The binder, an antibody Fv, covered a surface of a Streptomyces acyl carrier protein made of an aspartate-rich loop and the helical stretches beside it. The gains and losses below, like the structures, were computed predictions rather than measurements.

Target: MDNTYERLVDILTDKFEIPAAHIDPQATLGELELDSLSAVELFVTLQDHYDVELDDSYASPDTSLETLASLVGTQLAAVRADRQ

Starting Fv: VH: QVQLQQSDAELVKPGASVKISCKASGYTSTYFPIHWAKQKPEQGLEWIGYIDTLIGNTKYNEKFKGKATLTADKSSSTAYMQLNSLTSEDSAVYFCKRGNYDHWGQGTTLTVSS VL: DIQMTQSPASLSVSVGETVTITCRASENINGWLAWYQQKQGKSPQLLVYAASILADGVPSRFSGSGSGTQYSLKINSLQSEDFGSYYCQHNYRSPYTFGGGTRLEIK

This is the structural model for those sequences.
Amino acid sequence: MDNTYERLVDILTDKFEIPAAHIDPQATLGELELDSLSAVELFVTLQDHYDVELDDSYASPDTSLETLASLVGTQLAAVRADRQ
Amino acid sequence: QVQLQQSDAELVKPGASVKISCKASGYTSTYFPIHWAKQKPEQGLEWIGYIDTLIGNTKYNEKFKGKATLTADKSSSTAYMQLNSLTSEDSAVYFCKRGNYDHWGQGTTLTVSS
Amino acid sequence: DIQMTQSPASLSVSVGETVTITCRASENINGWLAWYQQKQGKSPQLLVYAASILADGVPSRFSGSGSGTQYSLKINSLQSEDFGSYYCQHNYRSPYTFGGGTRLEIK
């Protein structure tokens, strides 16, 4: 359903080497055992990948993957709306 | 450009309720978590809780459960904190802030006096 | 709850001196810590996040460090605009508690 979530999972498994078995929409960055600097790196990676602005103030151990995917999707939709 | 504008200071009587607003404006702030904190004079800051304005999830400091209720209106990009059963111990400046590390609102002074 | 013990509670120093403020967490917080500056009558403003990342626009004389349970904010060559209150806050696990604050005063 959410193309953004699928791409987020790919980045987590490929770049951050997080086991796919630990990944689901409700998993939080803390549950995936990301420390603060790794979480900031994840946000930078997502900004570069989608060419959108993300605020790394969402880099929190309580941030779920579905929240992060929704954040990216919202920013991407806003960019597309501005181009029309 | 990102701005959090809080509602005006309130003077209320004990036992009343108050609803403090926090309106987000700017390109990216509309759907981020809004955190709330309390600061009494000569005392430090206390974290009250947050609401995720994107999916509506809330989290509270147990100390403030029953005292504070956090809500949001996505269409107006506004978060709210309702404080109930007010006492003089609730007199403080209340702040909202976006995300974990970013912009703070200007603060709303609540004075509870008889 | 994770308790944040901040020290010193107050400090009198002169312009040009170097200051270190510390926060100790009651549990490992894995670098999930921020430092804020608050001037009297104003909202707090972010200085450092993720323990060591300087926020945009913050002068390089500020730096954060630490890991596990021990964290520090250092201000090199203190300037007159640096006086005010400083707070640490963790965001590792709810509730996101603050340190008790450090009032930095001119000597």

Numbering ran sequentially along each chain, not by an antibody scheme. Binder residues and swaps are marked VH or VL, and unmarked residues are the target's. Each step was built on the best design so far, the template, and compared with it.

Step 1 paired VH N100D with VL G31N. VH N100, in CDR-H3, had a backbone-to-backbone hydrogen bond with the target's S57, and the backbone of VL G31, in CDR-L1, bonded to S36. The variant was a drop, predicted to bind far worse. No reliable bound structure emerged. Aspartate may have been unwelcome beside an acidic loop, or asparagine too large for the glycine's place.

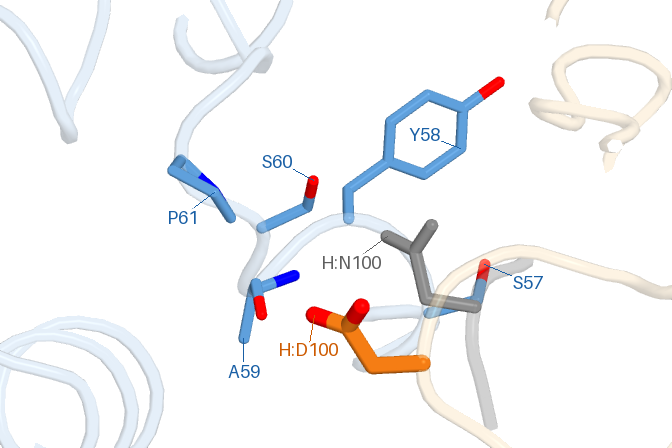
VH N100D beside the target's S57 to P61, with the old side chain gray, the new one orange and target residues blue. Throughout, dashed lines are the polar contacts of just the one model drawn; the description keeps to bonds found in a majority of the models.

Step 2 combined VL G31D/Y49F, replacing the same glycine by S36 and a framework tyrosine that hydrogen-bonded to the target's D56. The pair was likely a major setback, and the model could not place the Fv with confidence. Phenylalanine lacked the hydroxyl for that bond, while the glycine had again been given a side chain, so either swap could have been responsible.

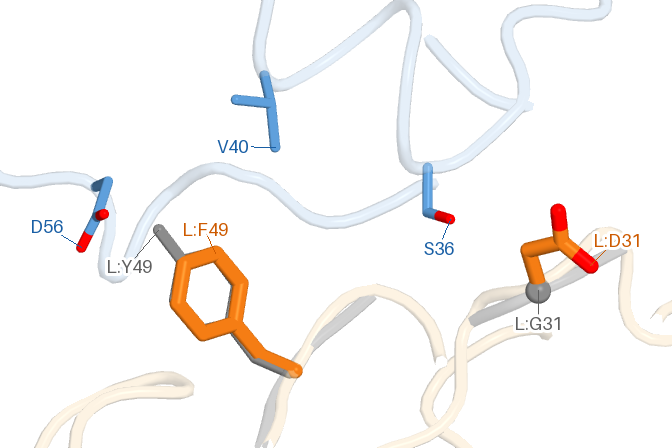
VL G31D/Y49F with the target's S36, V40 and D56.

Step 3 made VH G99L and VL W32S. VH G99 only grazed S57, whereas VL W32 in CDR-L1 lay against D35, S36, A39 and A59 to P61. With both applied, predicted binding was sharply reduced and the docking became uncertain. The tryptophan had spanned two separate stretches of the target, which serine was presumably too small to do. Leucine may also have crowded CDR-H3.

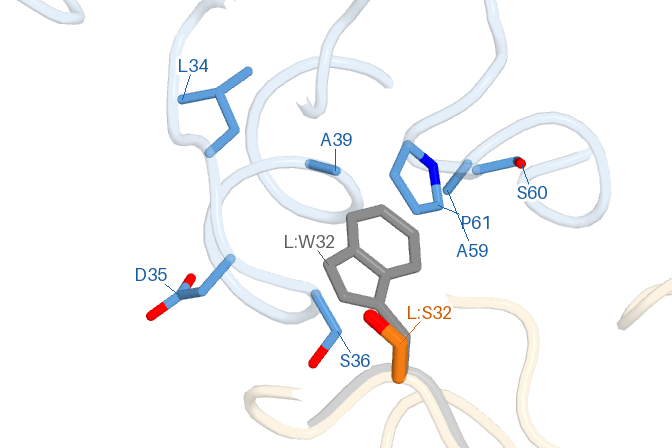
VL W32S laid onto the template's pose, near the target's L34 to S36, A39 and A59 to P61.

In step 4, VH L54V shortened a CDR-H2 leucine resting on the target's S70, and VL N91D changed a CDR-L3 residue that skimmed A59 to P61. The variant showed no predicted gain or loss, so the template stayed. The valine just reached T67, the aspartate brushed P61, and VH Y50 came against D62. The leucine's contact seemed dispensable, or else was compensated.

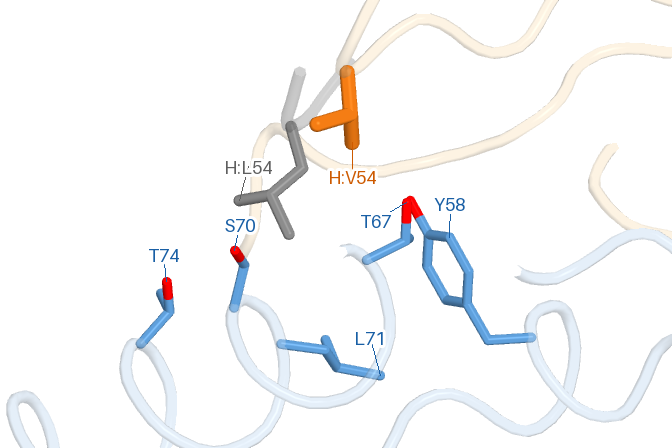
VH L54V among the target's Y58, T67, S70, L71 and T74.

Step 5 introduced VH T28F and VL A50I. VH T28 in CDR-H1 lightly touched E53 and Q75, and VL A50 in CDR-L2 sat against S36. This was likely a setback, with no dependable model of the complex. Both swaps added bulk, and a branched isoleucine may not have fitted where a methyl group had met the target's helix.

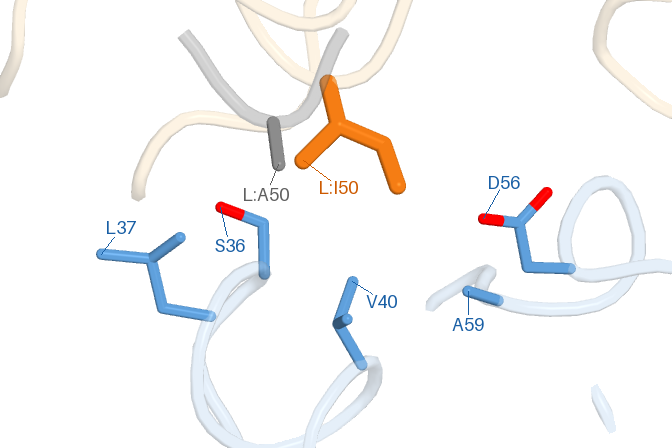
VL A50I near the target's S36, L37, V40, D56 and A59.

Step 6 tried VH D52I/N100P, at a CDR-H2 aspartate in faint contact with T67 and the asparagine whose backbone bonded to S57. With these applied, binding was expected to be reduced. The Fv found no settled position. Proline has no backbone NH and restricts a loop's shape, which could have disturbed the pairing with S57, though the isoleucine's share was unknown.

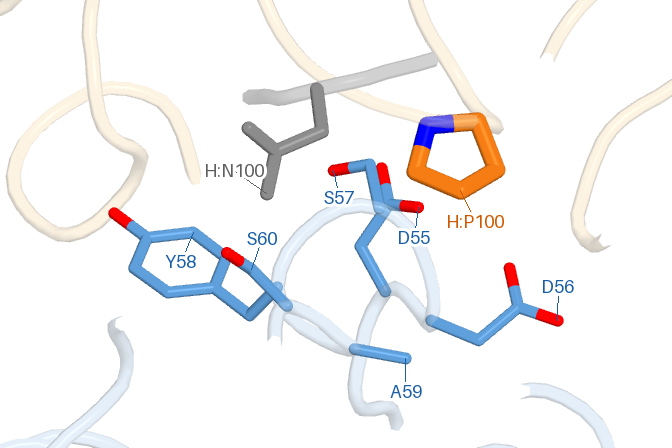
VH N100P laid onto the template's pose, beside the target's D55 to S60.

Step 7 was VH G56D/N100L. The CDR-H2 glycine had no stable contact with the target, and the asparagine held the backbone bond to S57. The variant came out level in predicted binding and was not adopted. The aspartate also stayed clear of the target, the leucine leaned on S60, and VH Y31 lost its backbone bond to Y58. Nonpolar contact may have made up for the missing hydrogen bonds.

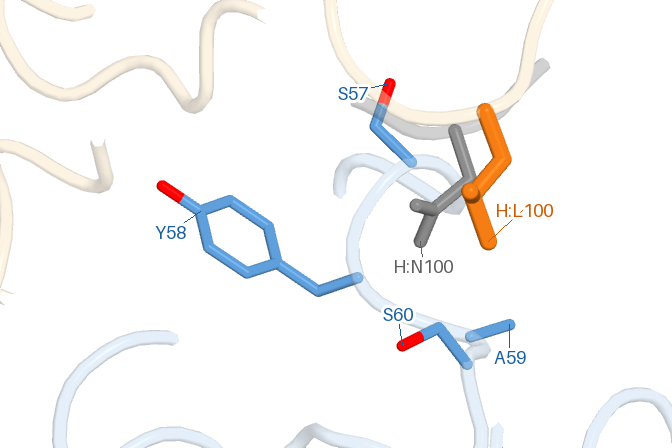
VH N100L with the target's S57, Y58, A59 and S60.

Step 8 used VH P33L/N100A, changing a CDR-H1 proline set against the target's Y58 along with the asparagine bonded to S57. It was likely a wash, and the template stood. Leucine kept the Y58 contact, while alanine hardly reached S57. VH Y31 and VH F32 lost their backbone bonds to Y58, but VH D52 moved against Y58 and VH I55 against T67, apparently an even trade.

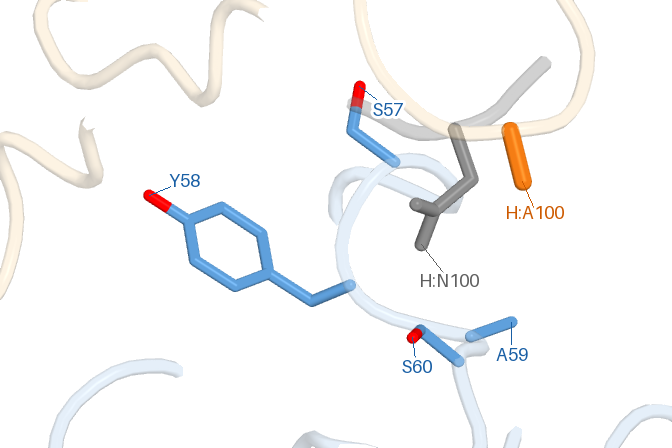
VH N100A next to the target's S57 to S60.

Step 9 brought in VL W32M/A50Y, at the tryptophan spanning D35, S36, A39 and A59 to P61 and the alanine against S36. With the pair applied, modelled binding was greatly reduced, and no trustworthy arrangement was found. Methionine was hydrophobic but offered no broad, flat ring, and tyrosine may have been too big beside S36.

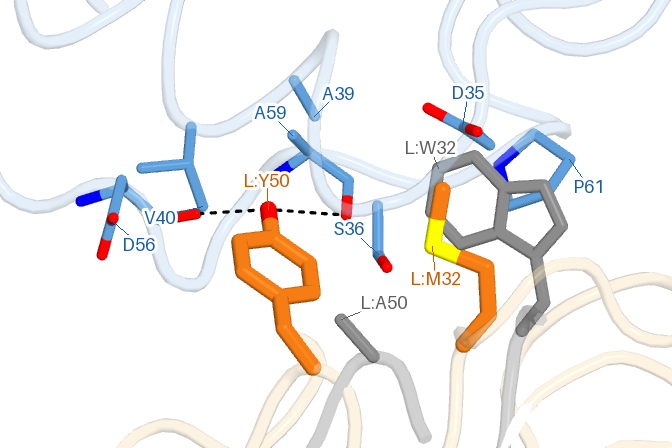
VL W32M/A50Y with the target's D35, S36, A39, V40, D56, A59 and P61.

Step 10 placed arginines in both chains, as VH N100R and VL Y49R, where the old residues had bonded to S57 and D56 respectively. The variant was a drop, with weaker predicted binding. Its placement was too uncertain to read contacts from. Positive charge might have been expected to suit this acidic loop, but charge alone was evidently not enough, and one of the long side chains may have fitted poorly.

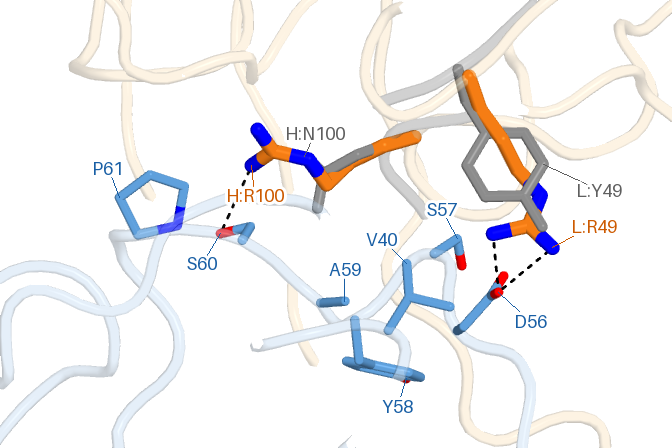
VH N100R and VL Y49R near the target's V40 and D56 to P61.

Step 11 made VL Y49K/I53F. The tyrosine had bonded to D56, and the CDR-L2 isoleucine lay on the target's L37 and V40. The pair was likely a wash and was not carried forward. Lysine formed a salt bridge with D56, but phenylalanine made no lasting contact, and VH Y31 lost its bond to Y58. A useful charge pair may have been offset by the lost hydrophobic contact.

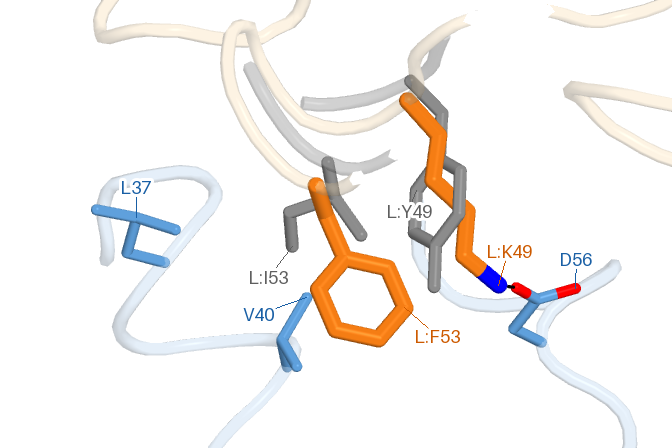
VL Y49K/I53F with the target's L37, V40 and D56.

Step 12 joined VH L54F, at the leucine on S70, to VL Y92S, at a CDR-L3 tyrosine that grazed P61. With these applied, predicted binding was enhanced, and the variant became the template. The phenyl ring covered L71 as well as S70, while the serine still only grazed P61. VH Y101 settled against D56, VH Y31 and VH F32 gave up their backbone bonds to Y58, and VH Y31 left T74. The ring's longer reach along the helix was a plausible cause, though neither swap was tested alone.

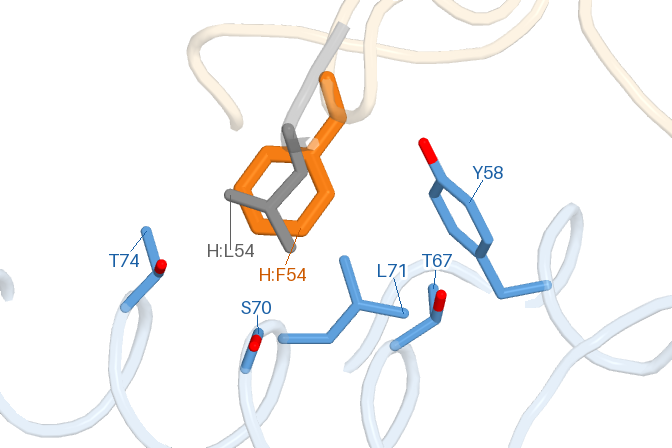
VH L54F among the target's Y58, T67, S70, L71 and T74.

Step 13 changed neighbors in CDR-H3 with VH G99S/N100A. The glycine skimmed S57, and in this template the asparagine bonded to the backbone of A59. The variant was a drop, computed to bind far worse. Both new residues pressed on S57, and VH R98 lost its salt bridge with D55. The alanine had been tolerated in step 8, which cast suspicion on the loss of the flexible glycine, although the template and partner swap differed there.

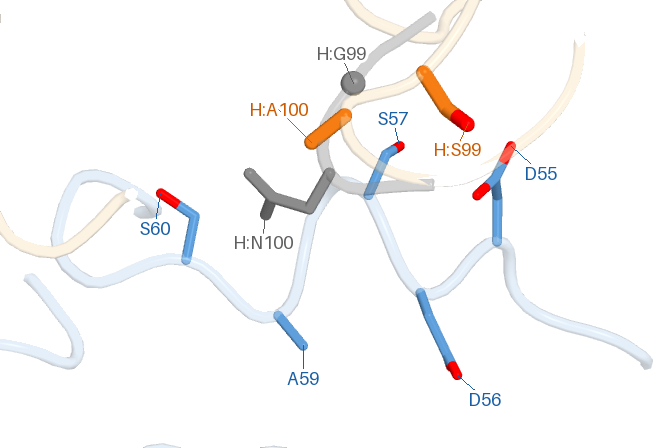
VH G99S/N100A beside the target's D55, D56, S57, A59 and S60.

Step 14 combined VH R98F with VL W32D. The CDR-H3 arginine formed the salt bridge to D55, and the tryptophan stretched from D35 across to P61. This was likely a severe setback, and no convincing complex was modelled. Phenylalanine could not pair with D55, and aspartate both removed the ring and brought negative charge toward D35. Either could explain the loss.

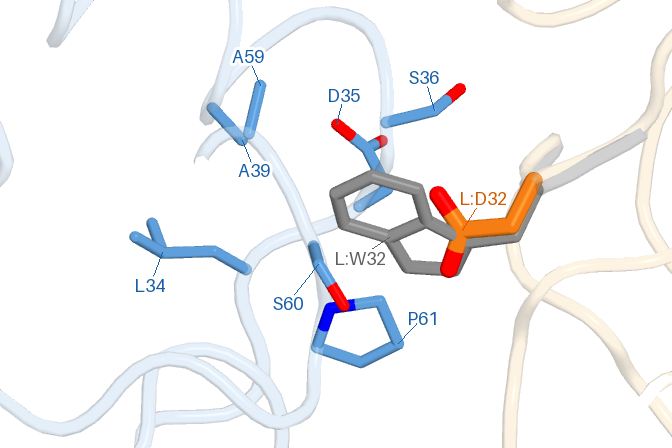
VL W32D laid onto the template's pose, near the target's L34 to S36, A39 and A59 to P61.

Step 15 put leucines in through VH D52L and VL W32L. By now VH D52 both touched Y58 and hydrogen-bonded to it, and the tryptophan retained its broad footprint. With both applied, binding was predicted to be much reduced, again without a reliable placement. Leucine could not supply the aspartate's bond. Like methionine earlier, it also suggested that hydrophobicity alone was no substitute for the tryptophan's shape.

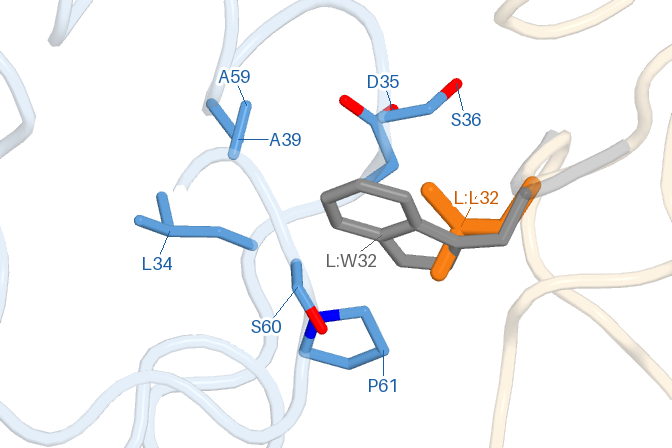
VL W32L laid onto the template's pose, with the target's L34 to S36, A39 and A59 to P61.

Step 16 was VH N100Y with VL I53V, at the asparagine bonded to the A59 backbone and the isoleucine on L37 and V40. The variant was a drop, expected to bind worse. Tyrosine rested on S60, valine kept only a slight touch on L37, and VL W32 gained a bond to the backbone of L34. That bond apparently did not repay the lost A59 bond and the thinner hydrophobic contact.

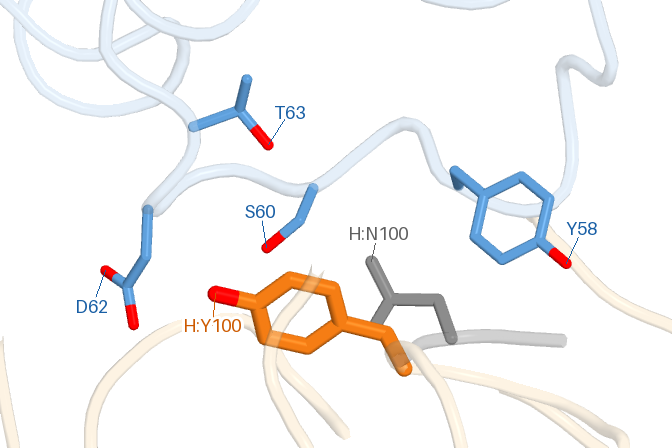
VH N100Y with the old binder laid onto the new pose, near the target's Y58, S60, D62 and T63.

Step 17 paired VH F54H with VL Y49R. The phenylalanine covered S70 and L71, and the tyrosine was by then only just in contact with D56. This was likely an improvement, and it became the template. Histidine stayed on L71 and hydrogen-bonded to S70, while arginine made a salt bridge with D56. VH N100 gained bonds to the backbone of S57 and Y58, and VL W32 to that of L34, though VH D52 lost its Y58 bond and VH Y101 left D56. Both new side chains seemed to match their partners' polarity. The same arginine had featured in step 10, suggesting that the trouble there lay with VH N100R or the older template.

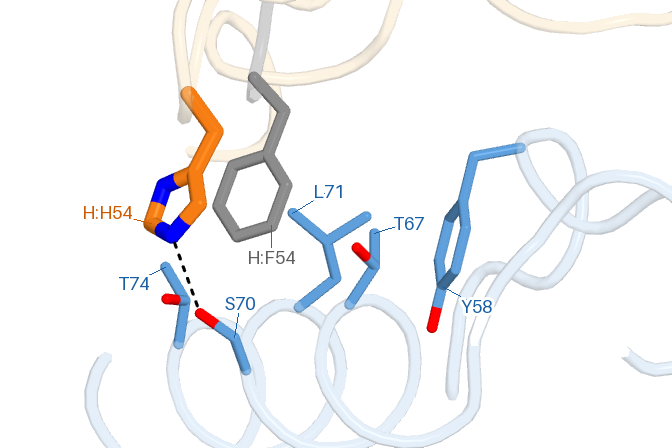
VH F54H with the target's Y58, T67, S70, L71 and T74.

Step 18 made VH I55L and VL N91Y, at a CDR-H2 residue that brushed T67 and the CDR-L3 residue skimming A59 to P61. With these applied, modelled binding was enhanced, and both were kept. The new side chains made the same faint contacts as the old ones. Elsewhere VH Y101 bonded to D56, VL A50 sat against S36, and VH D102 came near the like-charged D55. The VH H54 bond to S70, the VL W32 bond to L34 and a salt bridge from VH K59 to D62 were lost. These contacts did not clearly explain the gain.

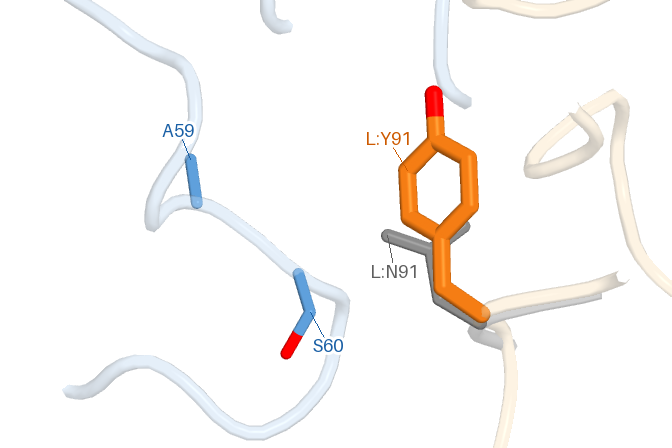
VL N91Y beside the target's A59 and S60.

That variant was the best overall, carrying VH L54H/I55L and VL Y49R/N91Y/Y92S. It was predicted to bind far better than the starting Fv, with a confidently modelled interface.

Final Fv: VH: QVQLQQSDAELVKPGASVKISCKASGYTSTYFPIHWAKQKPEQGLEWIGYIDTHLGNTKYNEKFKGKATLTADKSSSTAYMQLNSLTSEDSAVYFCKRGNYDHWGQGTTLTVSS VL: DIQMTQSPASLSVSVGETVTITCRASENINGWLAWYQQKQGKSPQLLVRAASILADGVPSRFSGSGSGTQYSLKINSLQSEDFGSYYCQHYSRSPYTFGGGTRLEIK

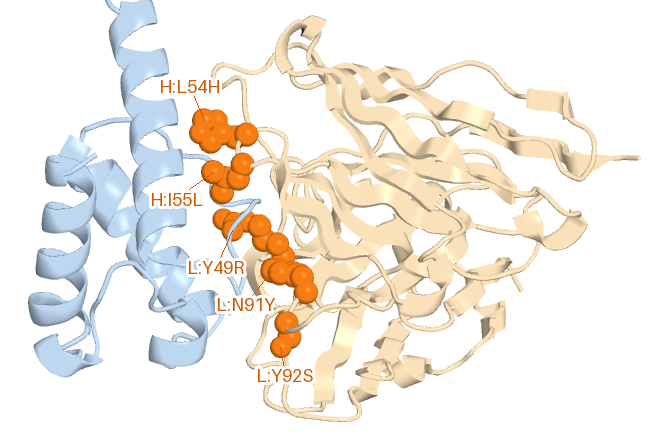
The whole final complex, with the target pale blue, the binder pale orange and side chains that differ from the start as orange spheres.

The predictions favored a binder that met the target's acidic loop with well-placed positive charge, VH R98 for D55 and VL R49 for D56, supported by a hydrogen bond from VH Y101. Asparagine suited VH 100, where it bonded to the backbone of S57 to A59, although leucine and alanine were each tolerated once. VH F32 and VH P33 supplied nonpolar contact with Y58. Around S36, the preferred arrangement was the broad ring of VL W32, backbone bonds from VL N30 and VL G31, a small VL A50, and an aliphatic VL I53 on L37 and V40. A ring at VH 54 featured in two of the gains, but its S70 bond did not persist.

The swaps to avoid were those that replaced VL W32, gave a side chain to VL G31 or VH G99, enlarged VL A50, made VH D52 hydrophobic or removed the charge of VH R98. Every variant containing one was predicted to bind worse. All came paired with another swap, so the case was strongest where it recurred most, at the tryptophan.